Replacements in a nanobody against 8-oxo-dGTP diphosphatase

The target is an 8-oxo-dGTP diphosphatase from the Terrabacteria group: MTEENYAPGQVDVVGAVILANGRVLAARRGASMSLAGYWEFPGGKIELDEDPQAALRREVLEELGCEIEVGPRIETTRHEYSFGTVMFTSFWATIDDGEPIASEHSELRWCTPNELSDLRWAPADLPTVERVRTLLETNST

The starting binder is a nanobody: QVQLVESGGGLVQAEGSLRLSCLVSGDVPLLLWMGWYRQAPGKQREFVARIHVDDSTKYADSVRGRFTISKDNSKKTLYLQMGSLQPEDTAVYYCRLASFYSYWGQGTQVTVSS

Predicted structure:
Amino acid sequence: MTEENYAPGQVDVVGAVILANGRVLAARRGASMSLAGYWEFPGGKIELDEDPQAALRREVLEELGCEIEVGPRIETTRHEYSFGTVMFTSFWATIDDGEPIASEHSELRWCTPNELSDLRWAPADLPTVERVRTLLETNST
Amino acid sequence: QVQLVESGGGLVQAEGSLRLSCLVSGDVPLLLWMGWYRQAPGKQREFVARIHVDDSTKYADSVRGRFTISKDNSKKTLYLQMGSLQPEDTAVYYCRLASFYSYWGQGTQVTVSS
């Protein structure tokens, strides 16, 4: 991948689809965040020289206070906002230790596949939400 | 119903070897990875080794170079080859699958005598 492929204002973001007992964790953006009140998968920007899995472990520990094991990549999607492009890479994840506790998010929710459709997701996360819902429905009872 | 059955534990002298097996019965929905954990008396359960569906592996520092995790998909079996065993490796060893649900085995005792 060359630097010439990035548009000005592009940011690479990772997100964790944390799976436990047939549910995935959704996090509601807090009042001081952009897109306040929208739901997202926990995560954040990849830092310089940081691999995506390391970025994800760091962000989840900072935001939720728990340790995760990062599983397979789900997908990478592109979303255009008025101020720039988000390249969102999502991974399955499981919790190794601790329970998620919101620090910056206003709410955390463990969702079944059907419940994912009940939430107002950030636009960049929507393609991944649909992908995850399909995968979970295929593998659920 | 998914079930995990560990075997291969026992009593072994220091510097000895054991191979643990974990037989998986049933169809595992959305398998992400498989692994081994252990718990010594009076201690918290700790991670030992993990193998992902793409065959990448991860080891705890305390066992790196001495233990090898592997799997045989046709036999639906996870293995842990344990070499250069020390008394500090004495614990109940648990098999775990991370999938749509989290599955744990009942554990198998490994005792390493000095």
């Amino acid at each position: 991948m060359t630097e010439e492929n990035y548009a000005p204002g592009q940011v690479d973001v990772v997100g964790a689809v944390i799976l436990a007992n047939g549910r995935v964790l959704a996090a509601r953006r807090g009042a001081s965040m952009s897109l306040a009140g929208y739901w997202e998968f926990p995560g954040g920007k990849i830092e310089l020289d940081e691999d995506p899995q390391a970025a994800l472990r760091r962000e989840v520990l900072e935001e939720l206070g728990c340790e995760i094991e990062v599983g397979p990549r789900i997908e990478t999607t592109r979303h255009e906002y008025s101020f720039g492009t988000v390249m969102f890479t999502s991974f399955w994840a499981t919790i190794d230790d601790g329970e998620p506790i919101a620090s910056e998010h206003s709410e955390l929710r463990w969702c079944t596949p059907n419940e994912l459709s009940d939430l107002r997701w950030a636009p960049a996360d929507l393609p991944t939400v649909e992908r995850v819902r399909t995968l979970l429905e295929t593998n659920s009872t | 119903q998914v079930q995990l059955v560990e075997s291969g534990g026992g009593l072994v002298q220091a510097e000895g070897s054991l191979r643990l097996s974990c037989l998986v019965s049933g169809d595992v929905p959305l398998l992400l990875w498989m692994g081994w954990y252990r718990q010594a008396p009076g201690k918290q359960r700790e991670f030992v080794a993990r193998i992902h569906v793409d065959d990448s592996t991860k080891y705890a520092d305390s066992v790196r170079g001495r233990f090898t995790i592997s799997k045989d998909n046709s036999k639906k079996t996870l293995y842990l080859q344990m070499g250069s065993l020390q008394p500090e490796d004495t614990a109940v060893y648990y098999c775990r699958l991370a999938s749509f649900y989290s599955y744990w085995g009942q554990g198998t005792q490994v005792t390493v005598s000095s």

The site combines strand residues of the target (Leu19, Glu69 to Pro72, Trp92 and Thr94 to Asp97) with the Asn21–Gly22 loop and the end of the helix carrying Leu136 and Asn139. Numbering runs sequentially along each chain, without an antibody scheme. All structures and outcomes here are computed predictions, untested by experiment.

At the start, the binder's Arg50, His52 and Lys58, in the CDR2 region, gather around the target's acidic Glu69. In CDR1, Leu30 and Leu32 cover target Trp92, and Trp33 reaches Thr94. In CDR3, Phe100 and Tyr101 lie against target Gly22. This design is the first baseline, the best so far against which a variant is judged.

With H52Y, predicted affinity decreases. The binder's histidine rests against target Glu69 and hydrogen bonds to it, whereas the tyrosine variant cannot be placed reliably. Tyrosine can also donate a hydrogen bond, but its longer reach may suit this arrangement less well.

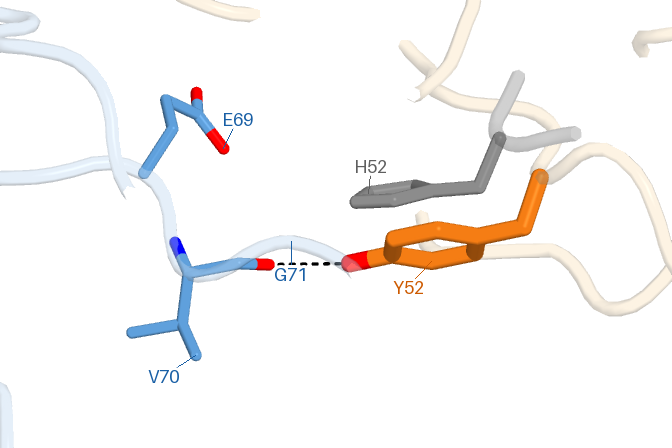
H52Y beside target Glu69, Val70 and Gly71, with the old side chain gray, the new one orange and target residues blue. Each close-up shows one of several predicted models, with close polar atoms joined by dashes; the description keeps to bonds found in a majority of the models.

L32A/S99E/Y101F comes out far behind in the prediction. In the baseline, binder Leu32 covers target Pro72 and Trp92, Ser99 grazes Leu19, and Tyr101 lies on Asn21 and Gly22. The variant has no dependable pose. Trimming a hydrophobic side chain and putting a charge near a leucine could both be costly, but the effects cannot be separated.

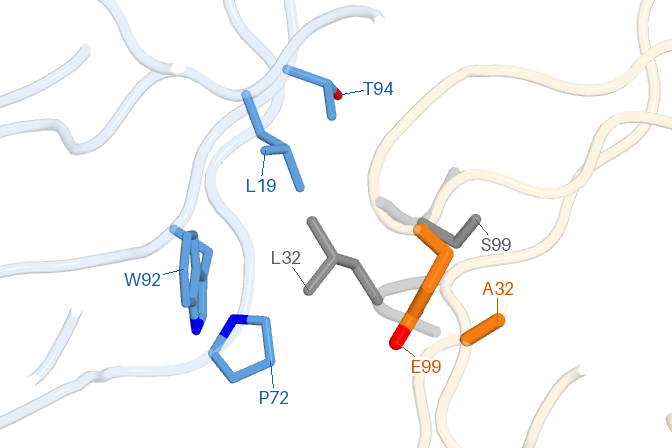
L32A and S99E laid onto the baseline pose, with target Leu19, Pro72, Trp92 and Thr94.

S102A leaves predicted binding essentially unchanged. Neither serine nor alanine at this CDR3 position keeps a steady contact with the target, so the hydroxyl seems dispensable. The baseline retains its serine.

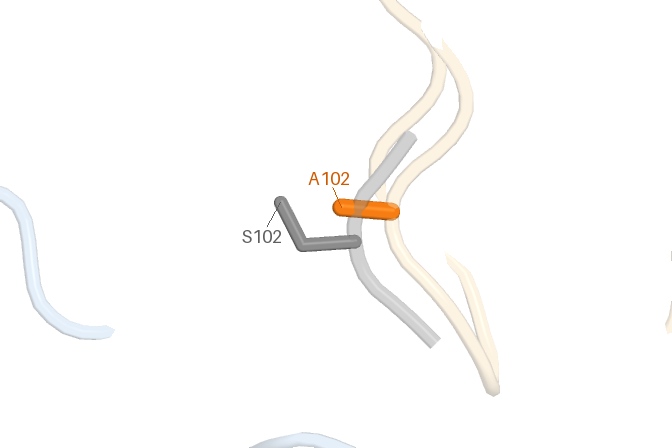
S102A, with no target residue near enough to be drawn.

R50H is predicted to destabilize the complex. Binder Arg50 forms salt bridges with target Glu69 and Asp96. Histidine is shorter and mostly neutral, so it probably cannot span these carboxylates, although the variant's placement is too uncertain to show this.

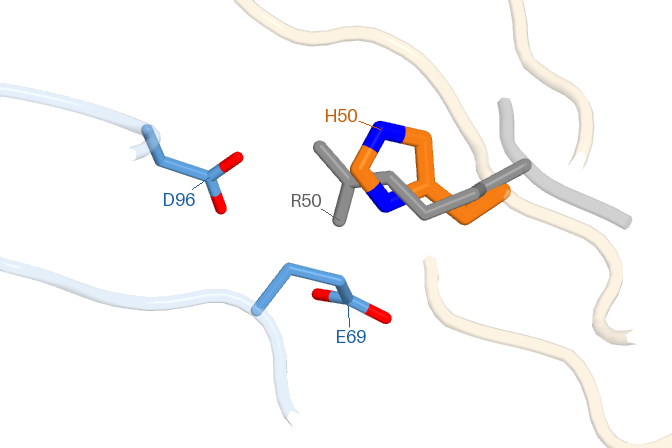
R50H with target Glu69 and Asp96.

Predicted binding is much weaker for L30D/W33Y/K58R. Originally, binder Leu30 contacts target Trp92 and Asn139, Trp33 hydrogen bonds to Thr94, and Lys58 pairs with Glu69. No clear binding mode emerges afterwards. A carboxylate against the target's tryptophan is a plausible liability, though any of the replacements could contribute.

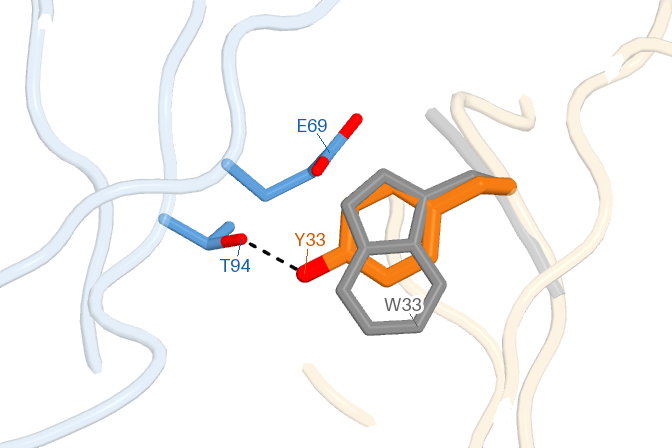
W33Y with target Glu69 and Thr94.

For L30V/S99M/F100L, predicted affinity decreases sharply. Binder Phe100 sits against target Gly22, Leu136 and Ser140, with a main-chain hydrogen bond to Gly22. Leucine there and valine at 30 may fill their spaces less well, while methionine at 99 adds bulk near target Leu19. Without a trustworthy pose, this remains conjecture.

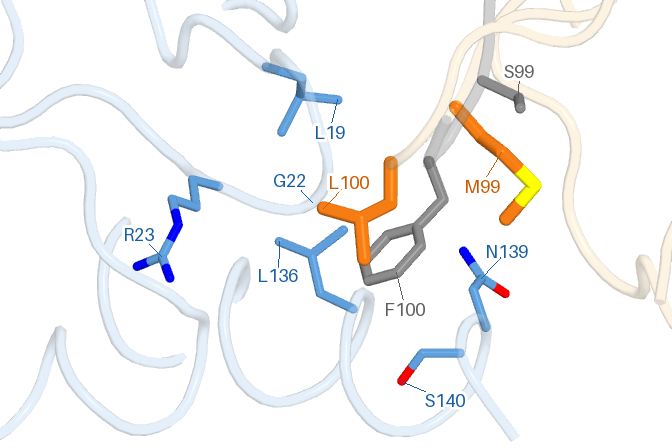
F100L and S99M among target Leu19, Gly22, Arg23, Leu136, Asn139 and Ser140.

L32M falls behind the baseline in the prediction. Its position on the target is unresolved, but since methionine is also hydrophobic, the result suggests that target Pro72 and Trp92 prefer the compact, branched shape of leucine to a flexible chain.

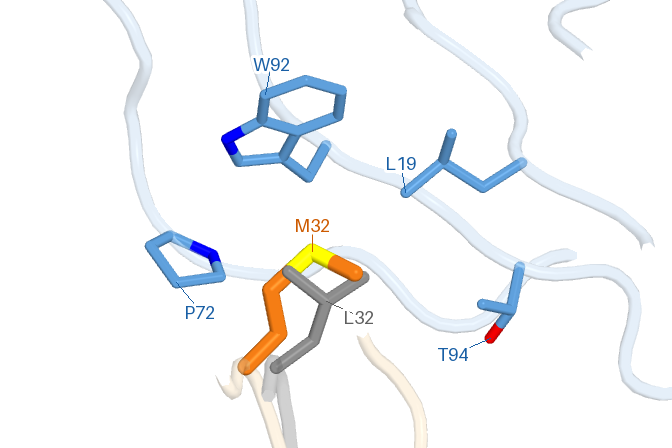
L32M with target Leu19, Pro72, Trp92 and Thr94.

W33Q is predicted to destabilize the complex greatly. The binder's tryptophan leans on target Glu69 and hydrogen bonds to Thr94, and the variant finds no convincing pose. Glutamine can still donate a hydrogen bond, so the broad, rigid ring is probably what is missed.

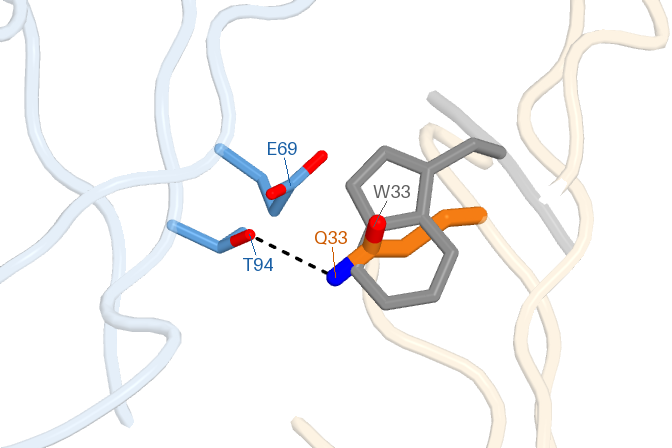
W33Q with target Glu69 and Thr94.

With H52N/F100Y/S102D, predicted affinity increases. Binder Tyr100 keeps the main-chain bond to target Gly22 and the packing of the phenylalanine, and also reaches Asn139. Asp102 brushes target Asn21, while Asn52 gives up the histidine's hold on Glu69, which is evidently not essential in this combination. Broader packing against the helix could explain the gain, but no replacement is isolated. All three pass into the new baseline.

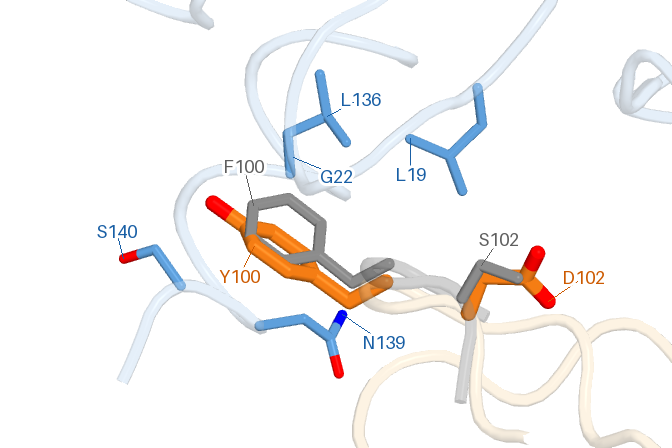
F100Y and S102D with target Leu19, Gly22, Leu136, Asn139 and Ser140.

V53F comes out far ahead in the prediction. The binder's valine only skims target Pro72, whereas phenylalanine lies on both Gly71 and Pro72. Glycine leaves the strand backbone exposed and proline offers a nonpolar ring, a surface likely to suit an aromatic face.

The pose shifts too. Binder Leu30 leaves target Asn139 and gains Pro72, Trp33 comes off Glu69, and Thr94 receives packing from Leu32 and a hydrogen bond from Arg50. Some of the benefit may come from this reseating. Phe53 joins the baseline.

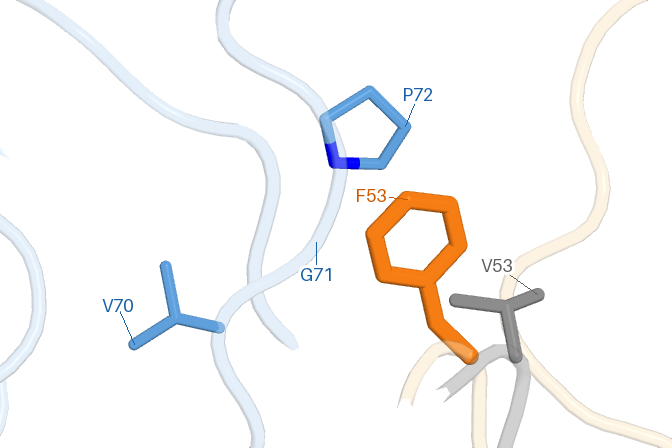
V53F with target Val70, Gly71 and Pro72, the old binder laid onto the new pose.

L30S/K58R/Y103F makes predicted binding much weaker. In the baseline, binder Leu30 covers target Pro72 and Trp92, Lys58 binds the Asp96 backbone and pairs with Asp97, and Tyr103 lightly touches Asn139 and Thr141. The variant cannot be positioned with confidence. Serine would remove hydrophobic cover, but it need not be the only cause.

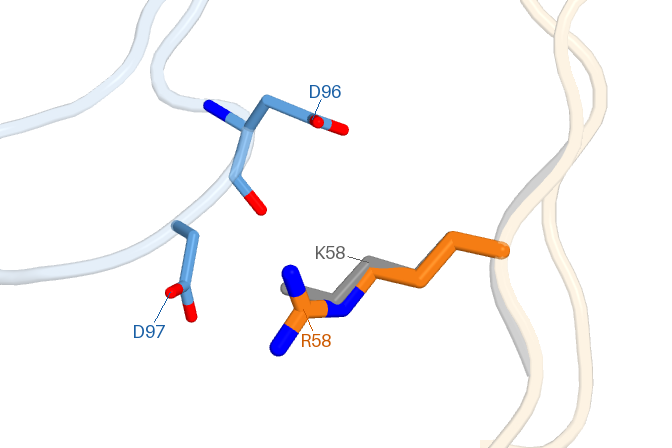
K58R laid onto the baseline pose, with target Asp96 and Asp97.

L32F brings a large decrease in predicted affinity. Binder Leu32 now fits against target Leu19 and Thr94, and the ring may be too bulky there, though no reliable pose confirms it. As with methionine, hydrophobic character alone seems insufficient.

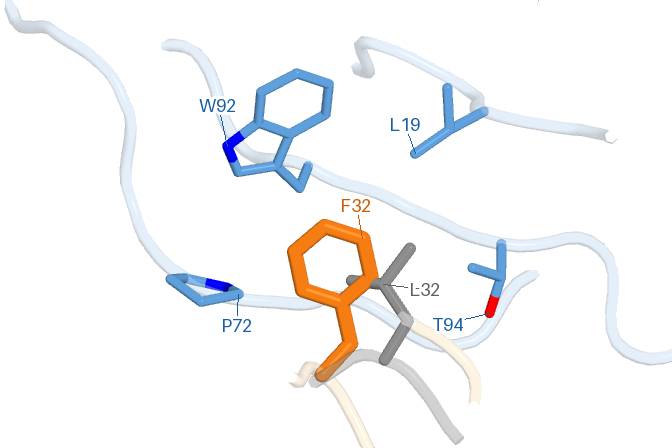
L32F with target Leu19, Pro72, Trp92 and Thr94.

The prediction puts L30F/F53W/K58R far behind. Binder Trp53 still covers target Gly71 and Pro72, and Phe30 keeps Trp92 while trading Pro72 for Asn139. Arg58 loses the lysine's partners and approaches the like charge of target Arg57. In the shifted pose, binder Arg50 pairs with target Glu69 but releases Thr94, and Leu32 leaves Leu19 and Thr94. The loss cannot be assigned to one replacement from this variant.

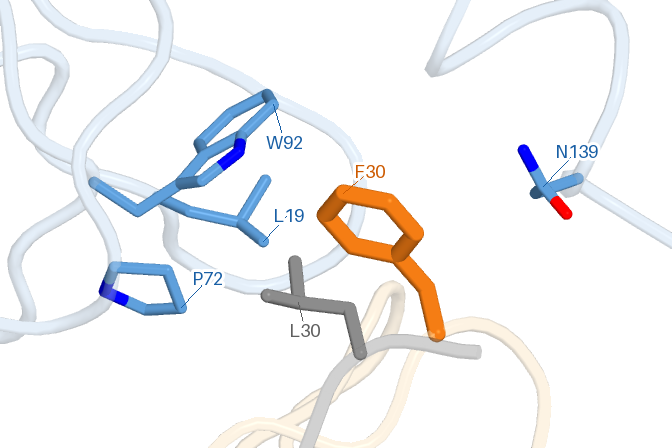
L30F with target Leu19, Pro72, Trp92 and Asn139.

K58R alone is predicted to destabilize the complex severely. Although the charge is conserved, arginine exchanges target Asp96 and Asp97 for a salt bridge to Glu69, close to the positive Arg57. The binder slips toward its earlier contacts, with Leu30 returning to target Asn139 and Leu32 leaving Leu19 and Thr94 for Pro72. Lysine thus appears to help hold the newer pose, and its replacement could suffice to explain both combinations that included it on this baseline.

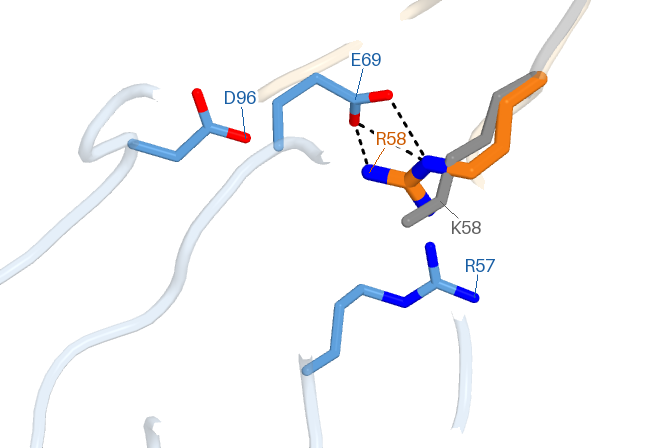
K58R with target Arg57, Glu69 and Asp96, the old binder laid onto the new pose.

With L30M/D54M/S56H, predicted binding is far weaker. Binder Asp54 sits near the like charge of target Glu69, which Ser56 just reaches, so removing that acid might be expected to help. Any relief may be outweighed by disturbing Leu30 or the CDR2 loop, but the variant's pose is too uncertain to explain the result.

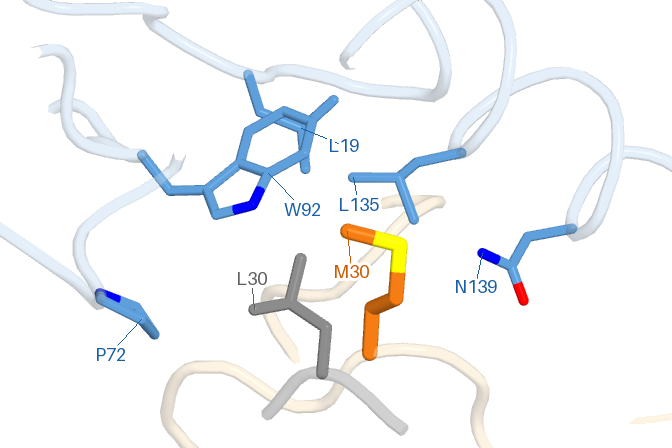
L30M with target Leu19, Pro72, Trp92, Leu135 and Asn139.

N52Y/Y100L/D102E decreases predicted affinity steeply. Binder Tyr52 gains a hydrogen bond to target Glu69. Leu100 keeps the bond to Gly22 and picks up Leu19, but loses Trp92 and Leu135, and Glu102 scarcely meets Asn21, where the aspartate had packing and a backbone hydrogen bond. Binder Leu32 and Trp33 also stop packing against target Thr94. The new contacts apparently do not repay these combined losses.

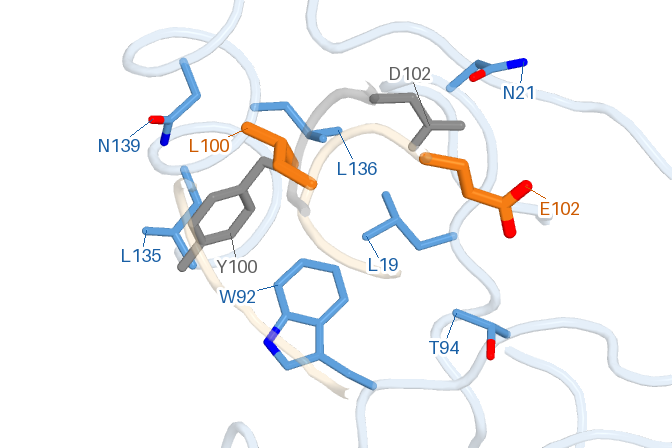
Y100L and D102E with target Leu19, Asn21, Trp92, Thr94, Leu135, Leu136 and Asn139.

The best design overall carries H52N/V53F/F100Y/S102D and comes out far ahead of the start, with a confidently predicted interface: QVQLVESGGGLVQAEGSLRLSCLVSGDVPLLLWMGWYRQAPGKQREFVARINFDDSTKYADSVRGRFTISKDNSKKTLYLQMGSLQPEDTAVYYCRLASYYDYWGQGTQVTVSS

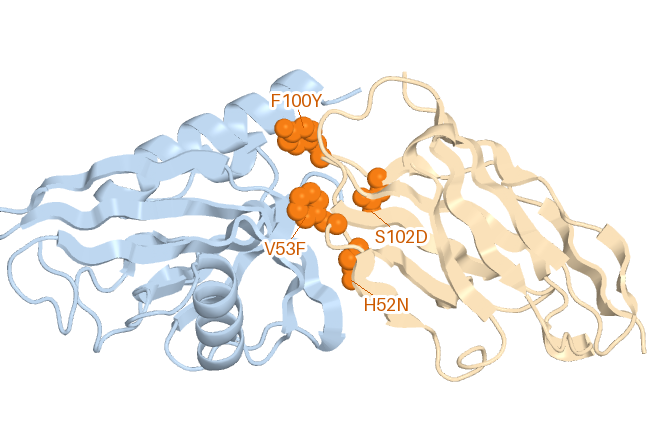
The final complex, with the target pale blue, the binder pale orange and side chains that differ from the start as orange spheres.

The predictions favor a binder that covers this target's nonpolar surfaces with closely fitted side chains. The clearest case is phenylalanine at 53, over target Gly71 and Pro72. Leucine is preferred at 32, against Leu19 and Thr94, and tryptophan at 33, also on Thr94. With support only from combined replacements, they also favor leucine at 30 on Pro72 and Trp92, tyrosines at 100 and 101 between Gly22 and the helix, and aspartate at 102 beside Asn21.

Along the target's Thr94 to Asp97 strand, they favor arginine at binder position 50 for hydrogen bonds to Thr94 and the Ile95 backbone, and specifically lysine at 58 for Asp96 and Asp97. They argue against histidine at 50, glutamine at 33, and seemingly mild swaps that alter shape: methionine or phenylalanine at 32, and arginine at 58.